User: Which surface does this antibody Fv cover on its target, a HIT family protein from Aestuariimicrobium?

Target: MSMEGCIFCRIVKGDVPAREVFRDDTAVAFLDLSPKSPGHTLVVPTTHTENLTSEPAGLALMADAVTTVARTITDRLGASGVTAQINSGAAAGQEVFHLHVHLIPRYQPGQSPRGGPDEMLTQLLGS

Starting binder: VH: QVQLVQSGAEVKKPGASVKVSCKASGYTFLESEMHWVRQAPGQGLEWMGRISVLYGITKYAPRLQDRVTMTRDTSTSTVYMELSSLRSEDTAVYYCASHQGYDLYWGQGTTVTVSS VL: DVVMTQSPLSLPVTLGQPASISCKSSQSMLDDDGFTNLNWFQQRPGQSPRRLIYQNDKRSPGVPDRFSGSGSGTDFTLKISRVEAEDVGVYYCLQSSDKPDLFGQGTRLEIK

Backbone model:
């Protein structure tokens, strides 16, 4: 179910613009607007669920998408690793109550890709 | 050319409210996170809070949380900071600052003077 | 509550000499995602602030390489390898973790 007041539901519907990296029937992935590192990506399920403990179990629904996007980050941006983080509940720092996985690229010194979010999107989408 | 243009100086009495505007141009307003920082005369910088423009999510400094409200108007690319129940110690220059990715841009500042 | 303490508060420096500014926090600046969200800002007289360093040791675009940041945990340092006349101003550290941001009280750099 989508929620009319949920900004991530609007991104899933295509009503609000995002720099989309991945989309299928289970998940949408898009660049974070306040990235911790180049290519910081959010993965959200297409079905609205608030957090890890909510029904339906959104993480299970999008597990393949999370793996695919993490691999894309590694392959296309040259990340040496990817931190996967979920903030479940306000006490854990969750601010948007639609489940999302942060995929935060990690780079060796001097290996960080150059450019802003448009350049990151271009690289992640490939040629 | 990124620009943040703030509203003009204000003189207020104790107990009143002030609303400072920050109009953005030269970048994608919806993708920004707008911060407000103030500086009392001869003093350092104090972070007041921020609003994520696209998400509409606010976070305020605990000392100001009961008195500050930040809003945005996407049709005019403008963010507002309203501070209520003004006191003389609220006399300061108020800056807006915009994060877009790793870039940070500042407004020119708005002087608010609170005196009886 | 977190407290950000800078030293010295006033720093007279001879042109061309190095300068070092310390920032201490009352709690670790390492976020749970492994990033150290410590920033350094410069405010020249009569101007808006400008960010020099983010994430402890990364220079913002356009910042000269004579500025460098270092440190870990609770203790952080901004270094200027050779002070130039344009470096006069007040320098602030800022923690920008998942919690509300906090500035240090500032260090005023002056040319002797």
């Amino acid at each position: 179910m989508s929620m009319e007041g949920c900004i991530f539901c609007r991104i899933v519907k295509g009503d609000v613009p995002a720099r989309e990296v991945f989309r299928d029937d289970t998940a949408v992935a898009f660049l974070d607007l306040s990235p911790k590192s180049p290519g910081h990506t959010l993965v959200v399920p297409t079905t609205h669920t608030e957090n890890l403990t909510s029904e339906p179990a959104g993480l299970a629904l999008m597990a393949d998408a999370v793996t695919t996007v993490a691999r894309t980050i590694t392959d296309r941006l040259g990340a040496s690793g990817v931190t996967a983080q979920i903030n479940s509940g306000a006490a854990a720092g969750q601010e948007v109550f639609h489940l999302h996985v942060h995929l935060i690229p990690r780079y060796q010194p001097g290996q960080s890709p150059r450019g802003g979010p448009d350049e990151m999107l271009t690289q992640l989408l490939g040629s | 050319q990124v620009q943040l243009v703030q509203s003009g100086a204000e003189v207020k009495k104790p107990g009143a409210s002030v609303k400072v505007s920050c109009k953005a141009s030269g970048y994608t307003f919806l993708e920004s996170e707008m911060h407000w920082v103030r500086q009392a005369p001869g003093q350092g910088l104090e972070w007041m809070g921020r609003i994520s423009v696209l998400y509409g999510i606010t976070k305020y400094a605990p000392r100001l949380q009961d008195r500050v409200t930040m809003t945005r108007d996407t049709s005019t690319s403008t963010v507002y900071m309203e501070l209520s129940s003004l006191r003389s110690e609220d006399t300061a220059v108020y800056y807006c600052a915009s994060h877009q990715g790793y870039d940070l841009y500042w407004g020119q500042g708005t002087t608010v003077t609170v005196s009886s | 509550d977190v407290v950000m303490t800078q030293s010295p508060l006033s720093l007279p420096v001879t042109l061309g000499q190095p300068a070092s500014i310390s920032c201490k926090s009352s709690q670790s600046m390492l976020d749970d995602d492994g990033f150290t969200n410590l920033n350094w800002f410069q405010q020249r007289p009569g101007q808006s602030p400008r960010r020099l360093i983010y994430q402890n040791d990364k220079r913002s675009p356009g910042v000269p390489d004579r500025f460098s940041g270092s440190g870990s945990g609770t203790d952080f340092t901004l270094k200027i390898s050779r002070v130039e006349a344009e470096d006069v101003g007040v320098y602030y550290c800022l923690q920008s973790s998942d919690k509300p941001d906090l500035f240090g009280q500032g260090t005023r750099l002056e040319i002797k």

Advisor: Mostly loops. The heavy chain lies over the target's hydrophobic Ile7, Phe8, Val16 and Leu33, reaches Pro35 and Pro38, and pairs with Arg19 and Glu95. The light chain surrounds Lys36 and meets Ile104 and Arg106 on a strand.

Numbering runs sequentially along each chain; binder residues are marked heavy or light, and the rest are the target's. Every structure and change in binding here is computed, not measured.

User: Light Phe35, in CDR-L1, rests against Lys36, Ile104 and Arg106. What happens with isoleucine in its place?

Advisor: The modelled interface deteriorates. Isoleucine touches only Ser37, and heavy Tyr102 loses Pro35. A short, branched side chain probably cannot span what the flat ring covers.

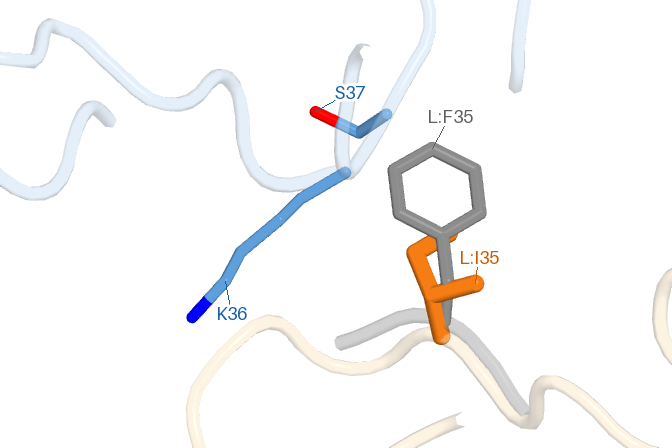
Isoleucine in place of light Phe35 near Lys36 and Ser37, with the old side chain gray, the new one orange and target residues blue. Each close-up shows one of several predicted models, with close polar atoms joined by dashes; a bond that most other predictions lack is treated as absent in the text.

User: Suppose that isoleucine comes with proline in place of heavy Glu31, the CDR-H1 residue that salt-bridges Arg19 and touches Leu33?

Advisor: Predicted affinity falls sharply, and no reliable pose emerges. Proline cannot form the salt bridge and may distort the loop, though it is not tested alone.

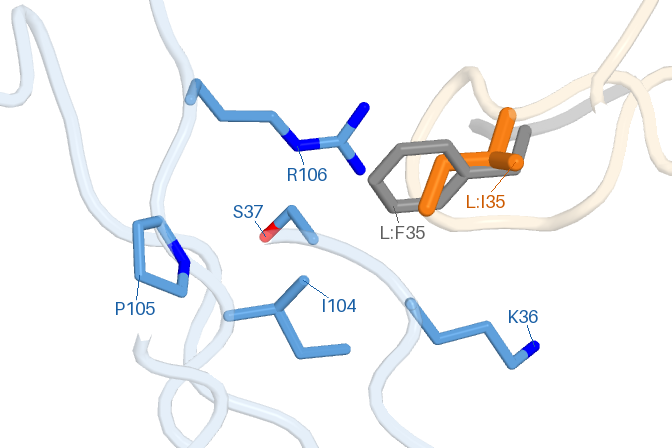
Isoleucine in place of light Phe35, overlaid on the earlier pose near Lys36, Ile104 and Arg106.

User: Heavy Ile57, in CDR-H2, leans on Glu95. How does glutamate fare there?

Advisor: It is strongly disfavored by the calculation. The binder's placement becomes uncertain, plausibly because an acid replaces hydrophobic packing right beside another acid.

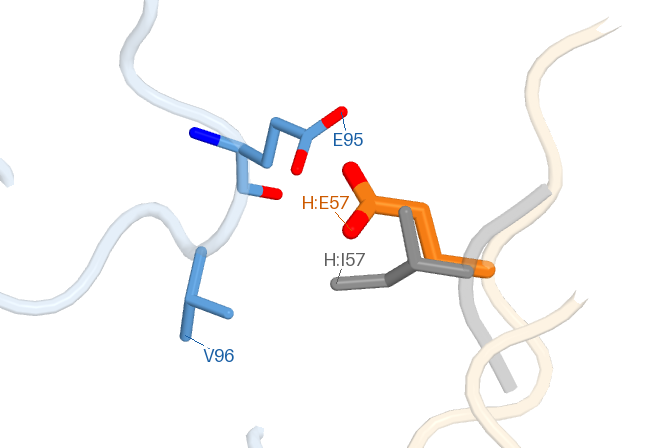
Glutamate in place of heavy Ile57, overlaid on the earlier pose near Glu95 and Val96.

User: And threonine in place of light Asp98, which forms a salt bridge from CDR-L3 to Lys36?

Advisor: Predicted affinity is essentially unchanged, so the starting design remains the current lead. Threonine makes no lasting contact. The bridge may be dispensable because light Asp31 and light Asp33 also pair with Lys36.

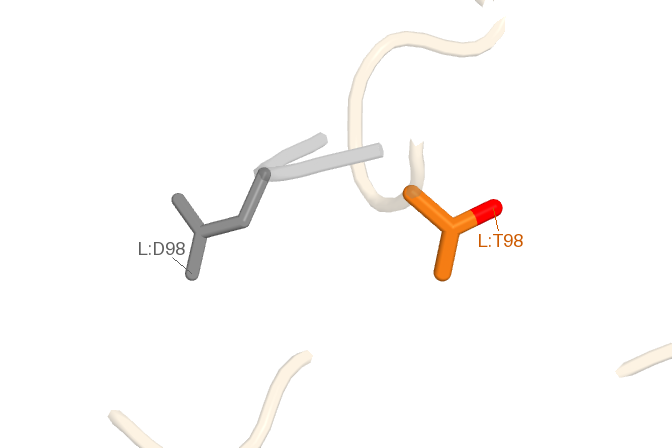
Threonine in place of light Asp98, with no target residue close enough to show.

User: What about tyrosine in place of light Phe35, against Lys36, Ile104 and Arg106?

Advisor: That is expected to hurt. Tyrosine keeps only Arg106. Heavy Tyr102 trades Ser37 for Gly115 and Gly116, and heavy Glu31 loses Leu33, suggesting that the added hydroxyl shifts the fit.

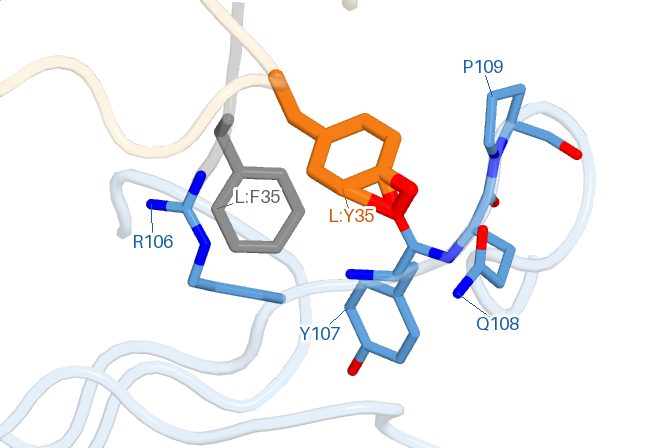
Tyrosine in place of light Phe35, near Arg106, Tyr107, Gln108 and Pro109.

User: Heavy Leu30, in CDR-H1, only grazes Leu33. What does arginine do there?

Advisor: The modelled interface improves, making this candidate the current lead. Arginine lies against Pro17 and forms no salt bridge, so its longer reach probably matters more than its charge.

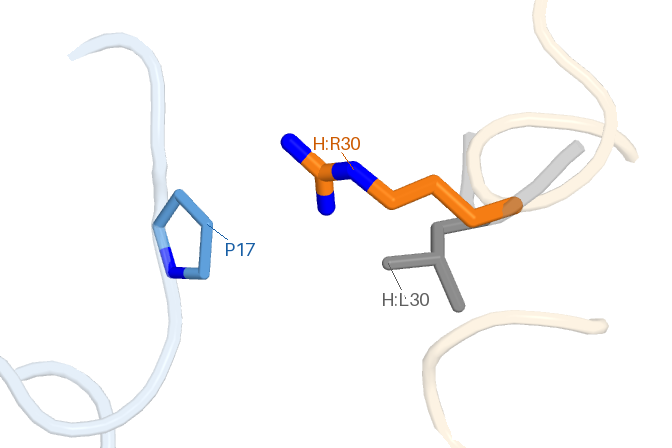
Arginine in place of heavy Leu30, beside Pro17.

User: In this lead, light Phe35 touches Ser37 as well as Lys36, Ile104 and Arg106. How does tyrosine compare now?

Advisor: Predicted affinity falls steeply. Tyrosine holds Ser37 and Arg106 but again loses Lys36 and Ile104. The site seems to suit a ring with no polar tip.

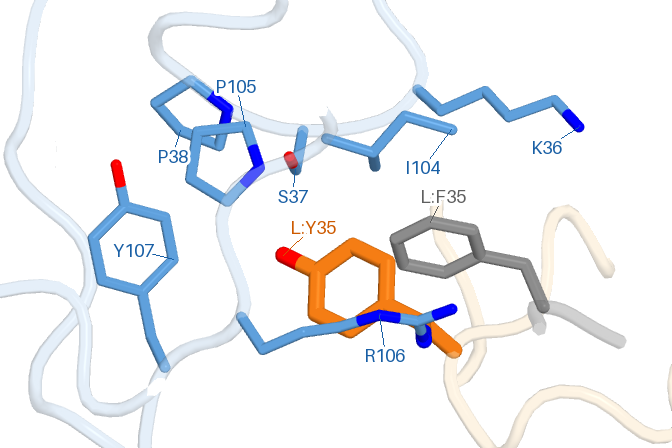
Tyrosine in place of light Phe35, among Lys36, Ser37, Ile104 and Arg106.

User: Take leucine in place of heavy Glu33, which brushes Ser34, with isoleucine in place of heavy Tyr55, which covers Ile7, Phe8 and Leu33.

Advisor: The calculation strongly disfavors the pair and finds no dependable pose. Taking a broad ring off that hydrophobic patch is a plausible cause, but either replacement could be responsible.

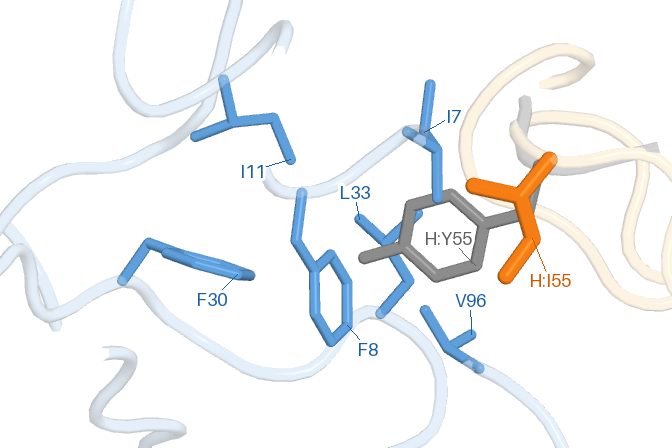
Isoleucine in place of heavy Tyr55, overlaid on the earlier pose near Ile7, Phe8 and Leu33.

User: Heavy Tyr102, in CDR-H3, sits on Pro35 and Ser37 and hydrogen-bonds to the Ser37 backbone. What about valine there, plus glutamate in place of light Phe35, against Lys36, Ser37, Ile104 and Arg106?

Advisor: Together they are expected to hurt badly, and the complex has no trustworthy arrangement. Both rings around this target loop disappear, and a charge apparently cannot make up for the packing. Their separate costs are unknown.

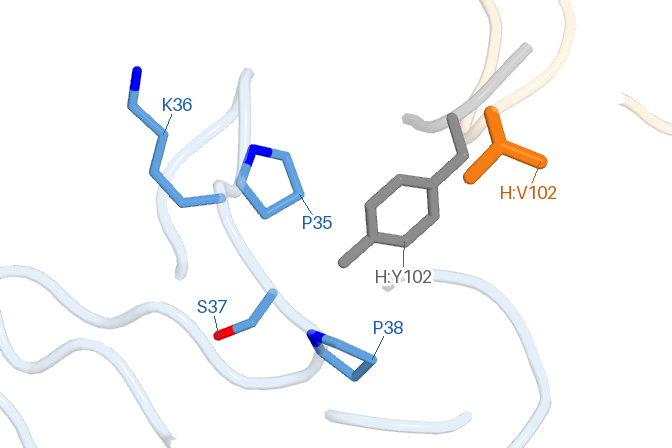
Valine in place of heavy Tyr102, overlaid on the earlier pose near Pro35, Lys36, Ser37 and Pro38.

User: Heavy Ile57 currently touches Glu95 and Val96. What does arginine do in its place?

Advisor: The modelled interface deteriorates greatly. Arginine hydrogen-bonds to the Glu95 backbone, without a salt bridge or the former packing. Since both charges fare poorly, compact hydrophobic contact is probably what counts.

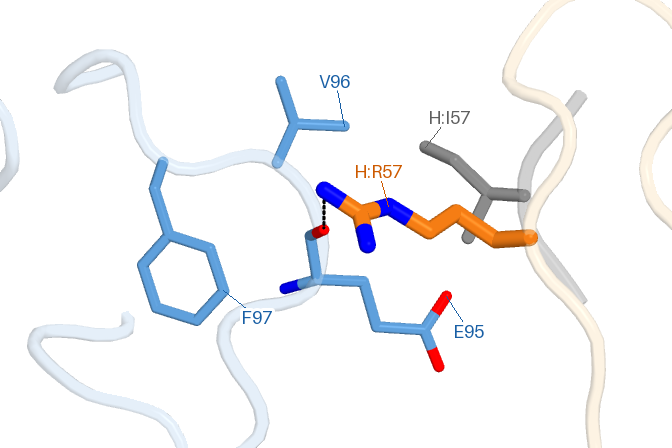
Arginine in place of heavy Ile57, near Glu95, Val96 and Phe97.

User: Consider phenylalanine in place of heavy Tyr102, with its Pro35 packing and Ser37 hydrogen bond, alongside asparagine in place of light Asp32, which skims Gln85.

Advisor: Predicted affinity rises, and the current lead takes on both. Phenylalanine gives up the hydrogen bond but lies along Pro35, Lys36, Ser37 and Pro38, while asparagine still skims Gln85. Broader packing may explain the gain, though neither replacement is isolated.

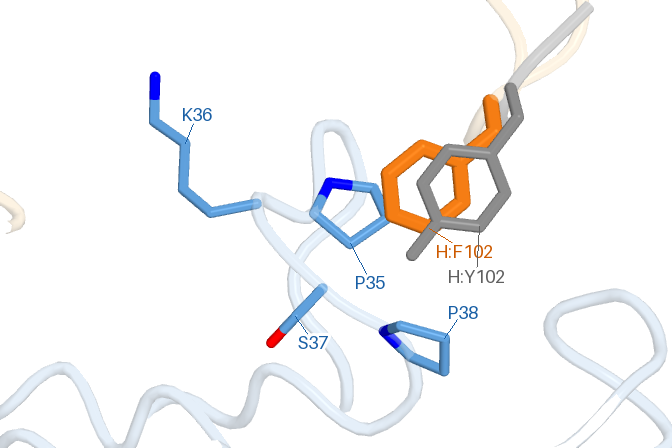
Phenylalanine in place of heavy Tyr102, along Pro35, Lys36, Ser37 and Pro38.

User: What about lysine in place of both heavy Glu31, partner of Arg19 and Leu33, and light Asn32, at the edge of Gln85?

Advisor: This candidate is heavily disfavored by the calculation. Heavy Lys31 touches Pro17, Ala18, Arg19 and Leu33, but puts a positive charge by Arg19, as light Lys32 does by Lys36. Heavy Arg30 loses Pro17, and light Gly34 loses its hydrogen bond to Arg106. Repulsion likely outweighs the contacts gained, which include a salt bridge from light Asp31 to Lys36.

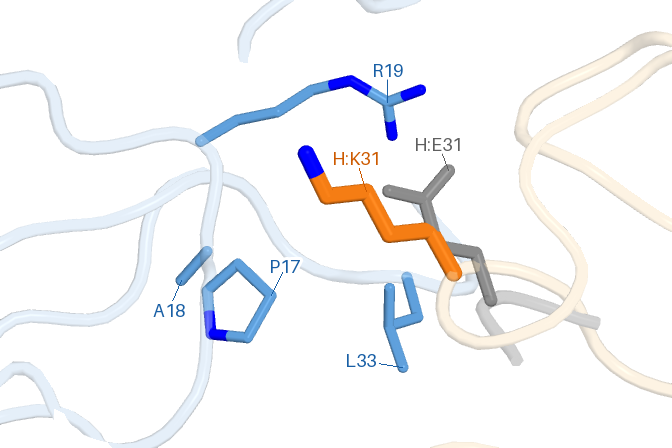
Lysine in place of heavy Glu31, near Pro17, Ala18, Arg19 and Leu33.

User: Light Gly34 makes that bond to Arg106 through its backbone. How does glutamate do there?

Advisor: It is expected to hurt. Glutamate hardly reaches Arg106, the hydrogen bond goes, and light Asp33 loses its salt bridge to Lys36. Glycine may allow a loop shape that supports both.

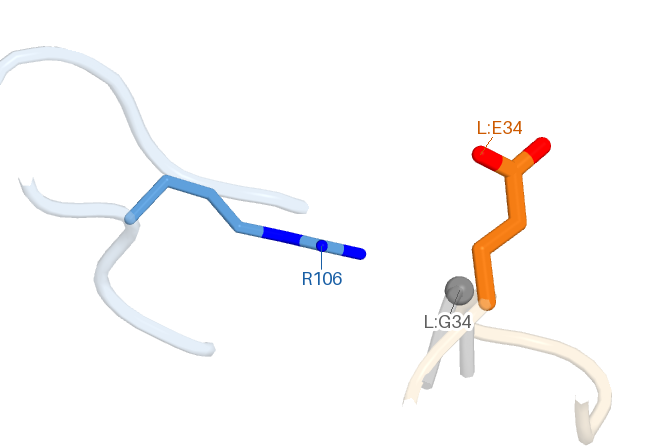
Glutamate in place of light Gly34, beside Arg106.

User: And tyrosine in place of heavy Gln100, a CDR-H3 residue with no consistent target contact?

Advisor: The calculation favors it, so it joins the current lead. Tyrosine only just reaches Arg19 and Pro117, too lightly for the contacts to explain the gain.

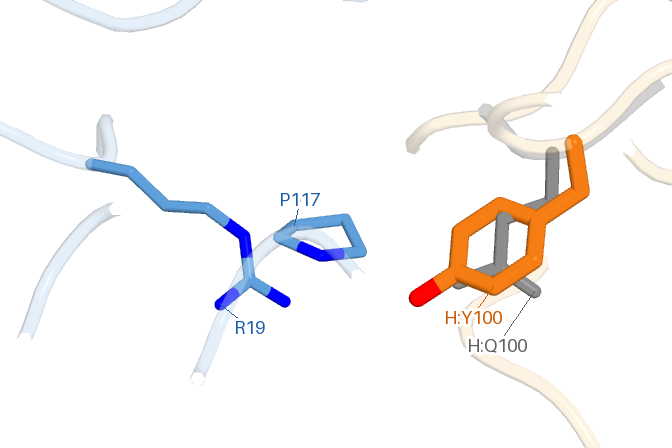
Tyrosine in place of heavy Gln100, near Arg19 and Pro117.

User: Which design comes out best overall?

Advisor: That candidate, which carries heavy Arg30, heavy Tyr100, heavy Phe102 and light Asn32. Its predicted binding is far better than the starting design's, and its interface is confidently modelled.

Final binder: VH: QVQLVQSGAEVKKPGASVKVSCKASGYTFRESEMHWVRQAPGQGLEWMGRISVLYGITKYAPRLQDRVTMTRDTSTSTVYMELSSLRSEDTAVYYCASHYGFDLYWGQGTTVTVSS VL: DVVMTQSPLSLPVTLGQPASISCKSSQSMLDNDGFTNLNWFQQRPGQSPRRLIYQNDKRSPGVPDRFSGSGSGTDFTLKISRVEAEDVGVYYCLQSSDKPDLFGQGTRLEIK

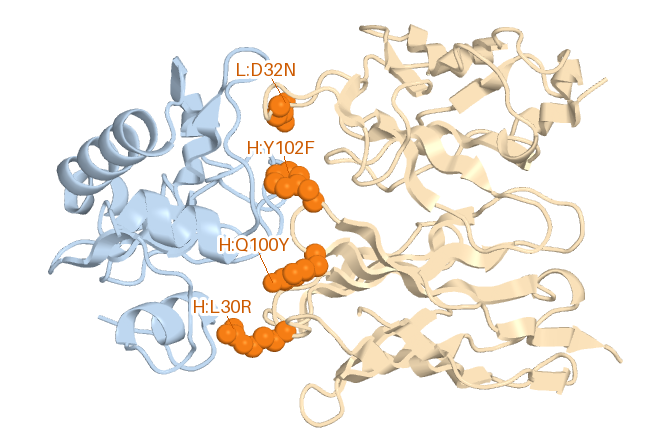
The final complex, with the target pale blue, the binder pale orange and the changed side chains as orange spheres.

User: So what does this target want from a binder?

Advisor: The predictions favor aromatic rings without hydroxyls around the loop from Pro35 to Pro38. The clearest case is light Phe35, which also covers Ile104 and Arg106; heavy Phe102 is supported only as part of a pair. Heavy Leu54 and heavy Tyr55 cover the hydrophobic patch around Leu33, and heavy Ile57 supplies compact, uncharged packing at Glu95.

The modelled salt bridges join heavy Glu31 to Arg19, heavy Arg50 to Glu95 and light Asp33 to Lys36. Light Gln55 hydrogen-bonds to the Lys36 backbone, and light Gly34 is best left as glycine for its bond to Arg106. At the margins, larger side chains are favored, namely heavy Arg30 and heavy Tyr100, although neither makes a firm contact in the final model.

The calculations argue against shrinking the contacting rings, adding a hydroxyl to light Phe35, putting either charge in place of heavy Ile57, and bringing positive charges close to Arg19 and Lys36.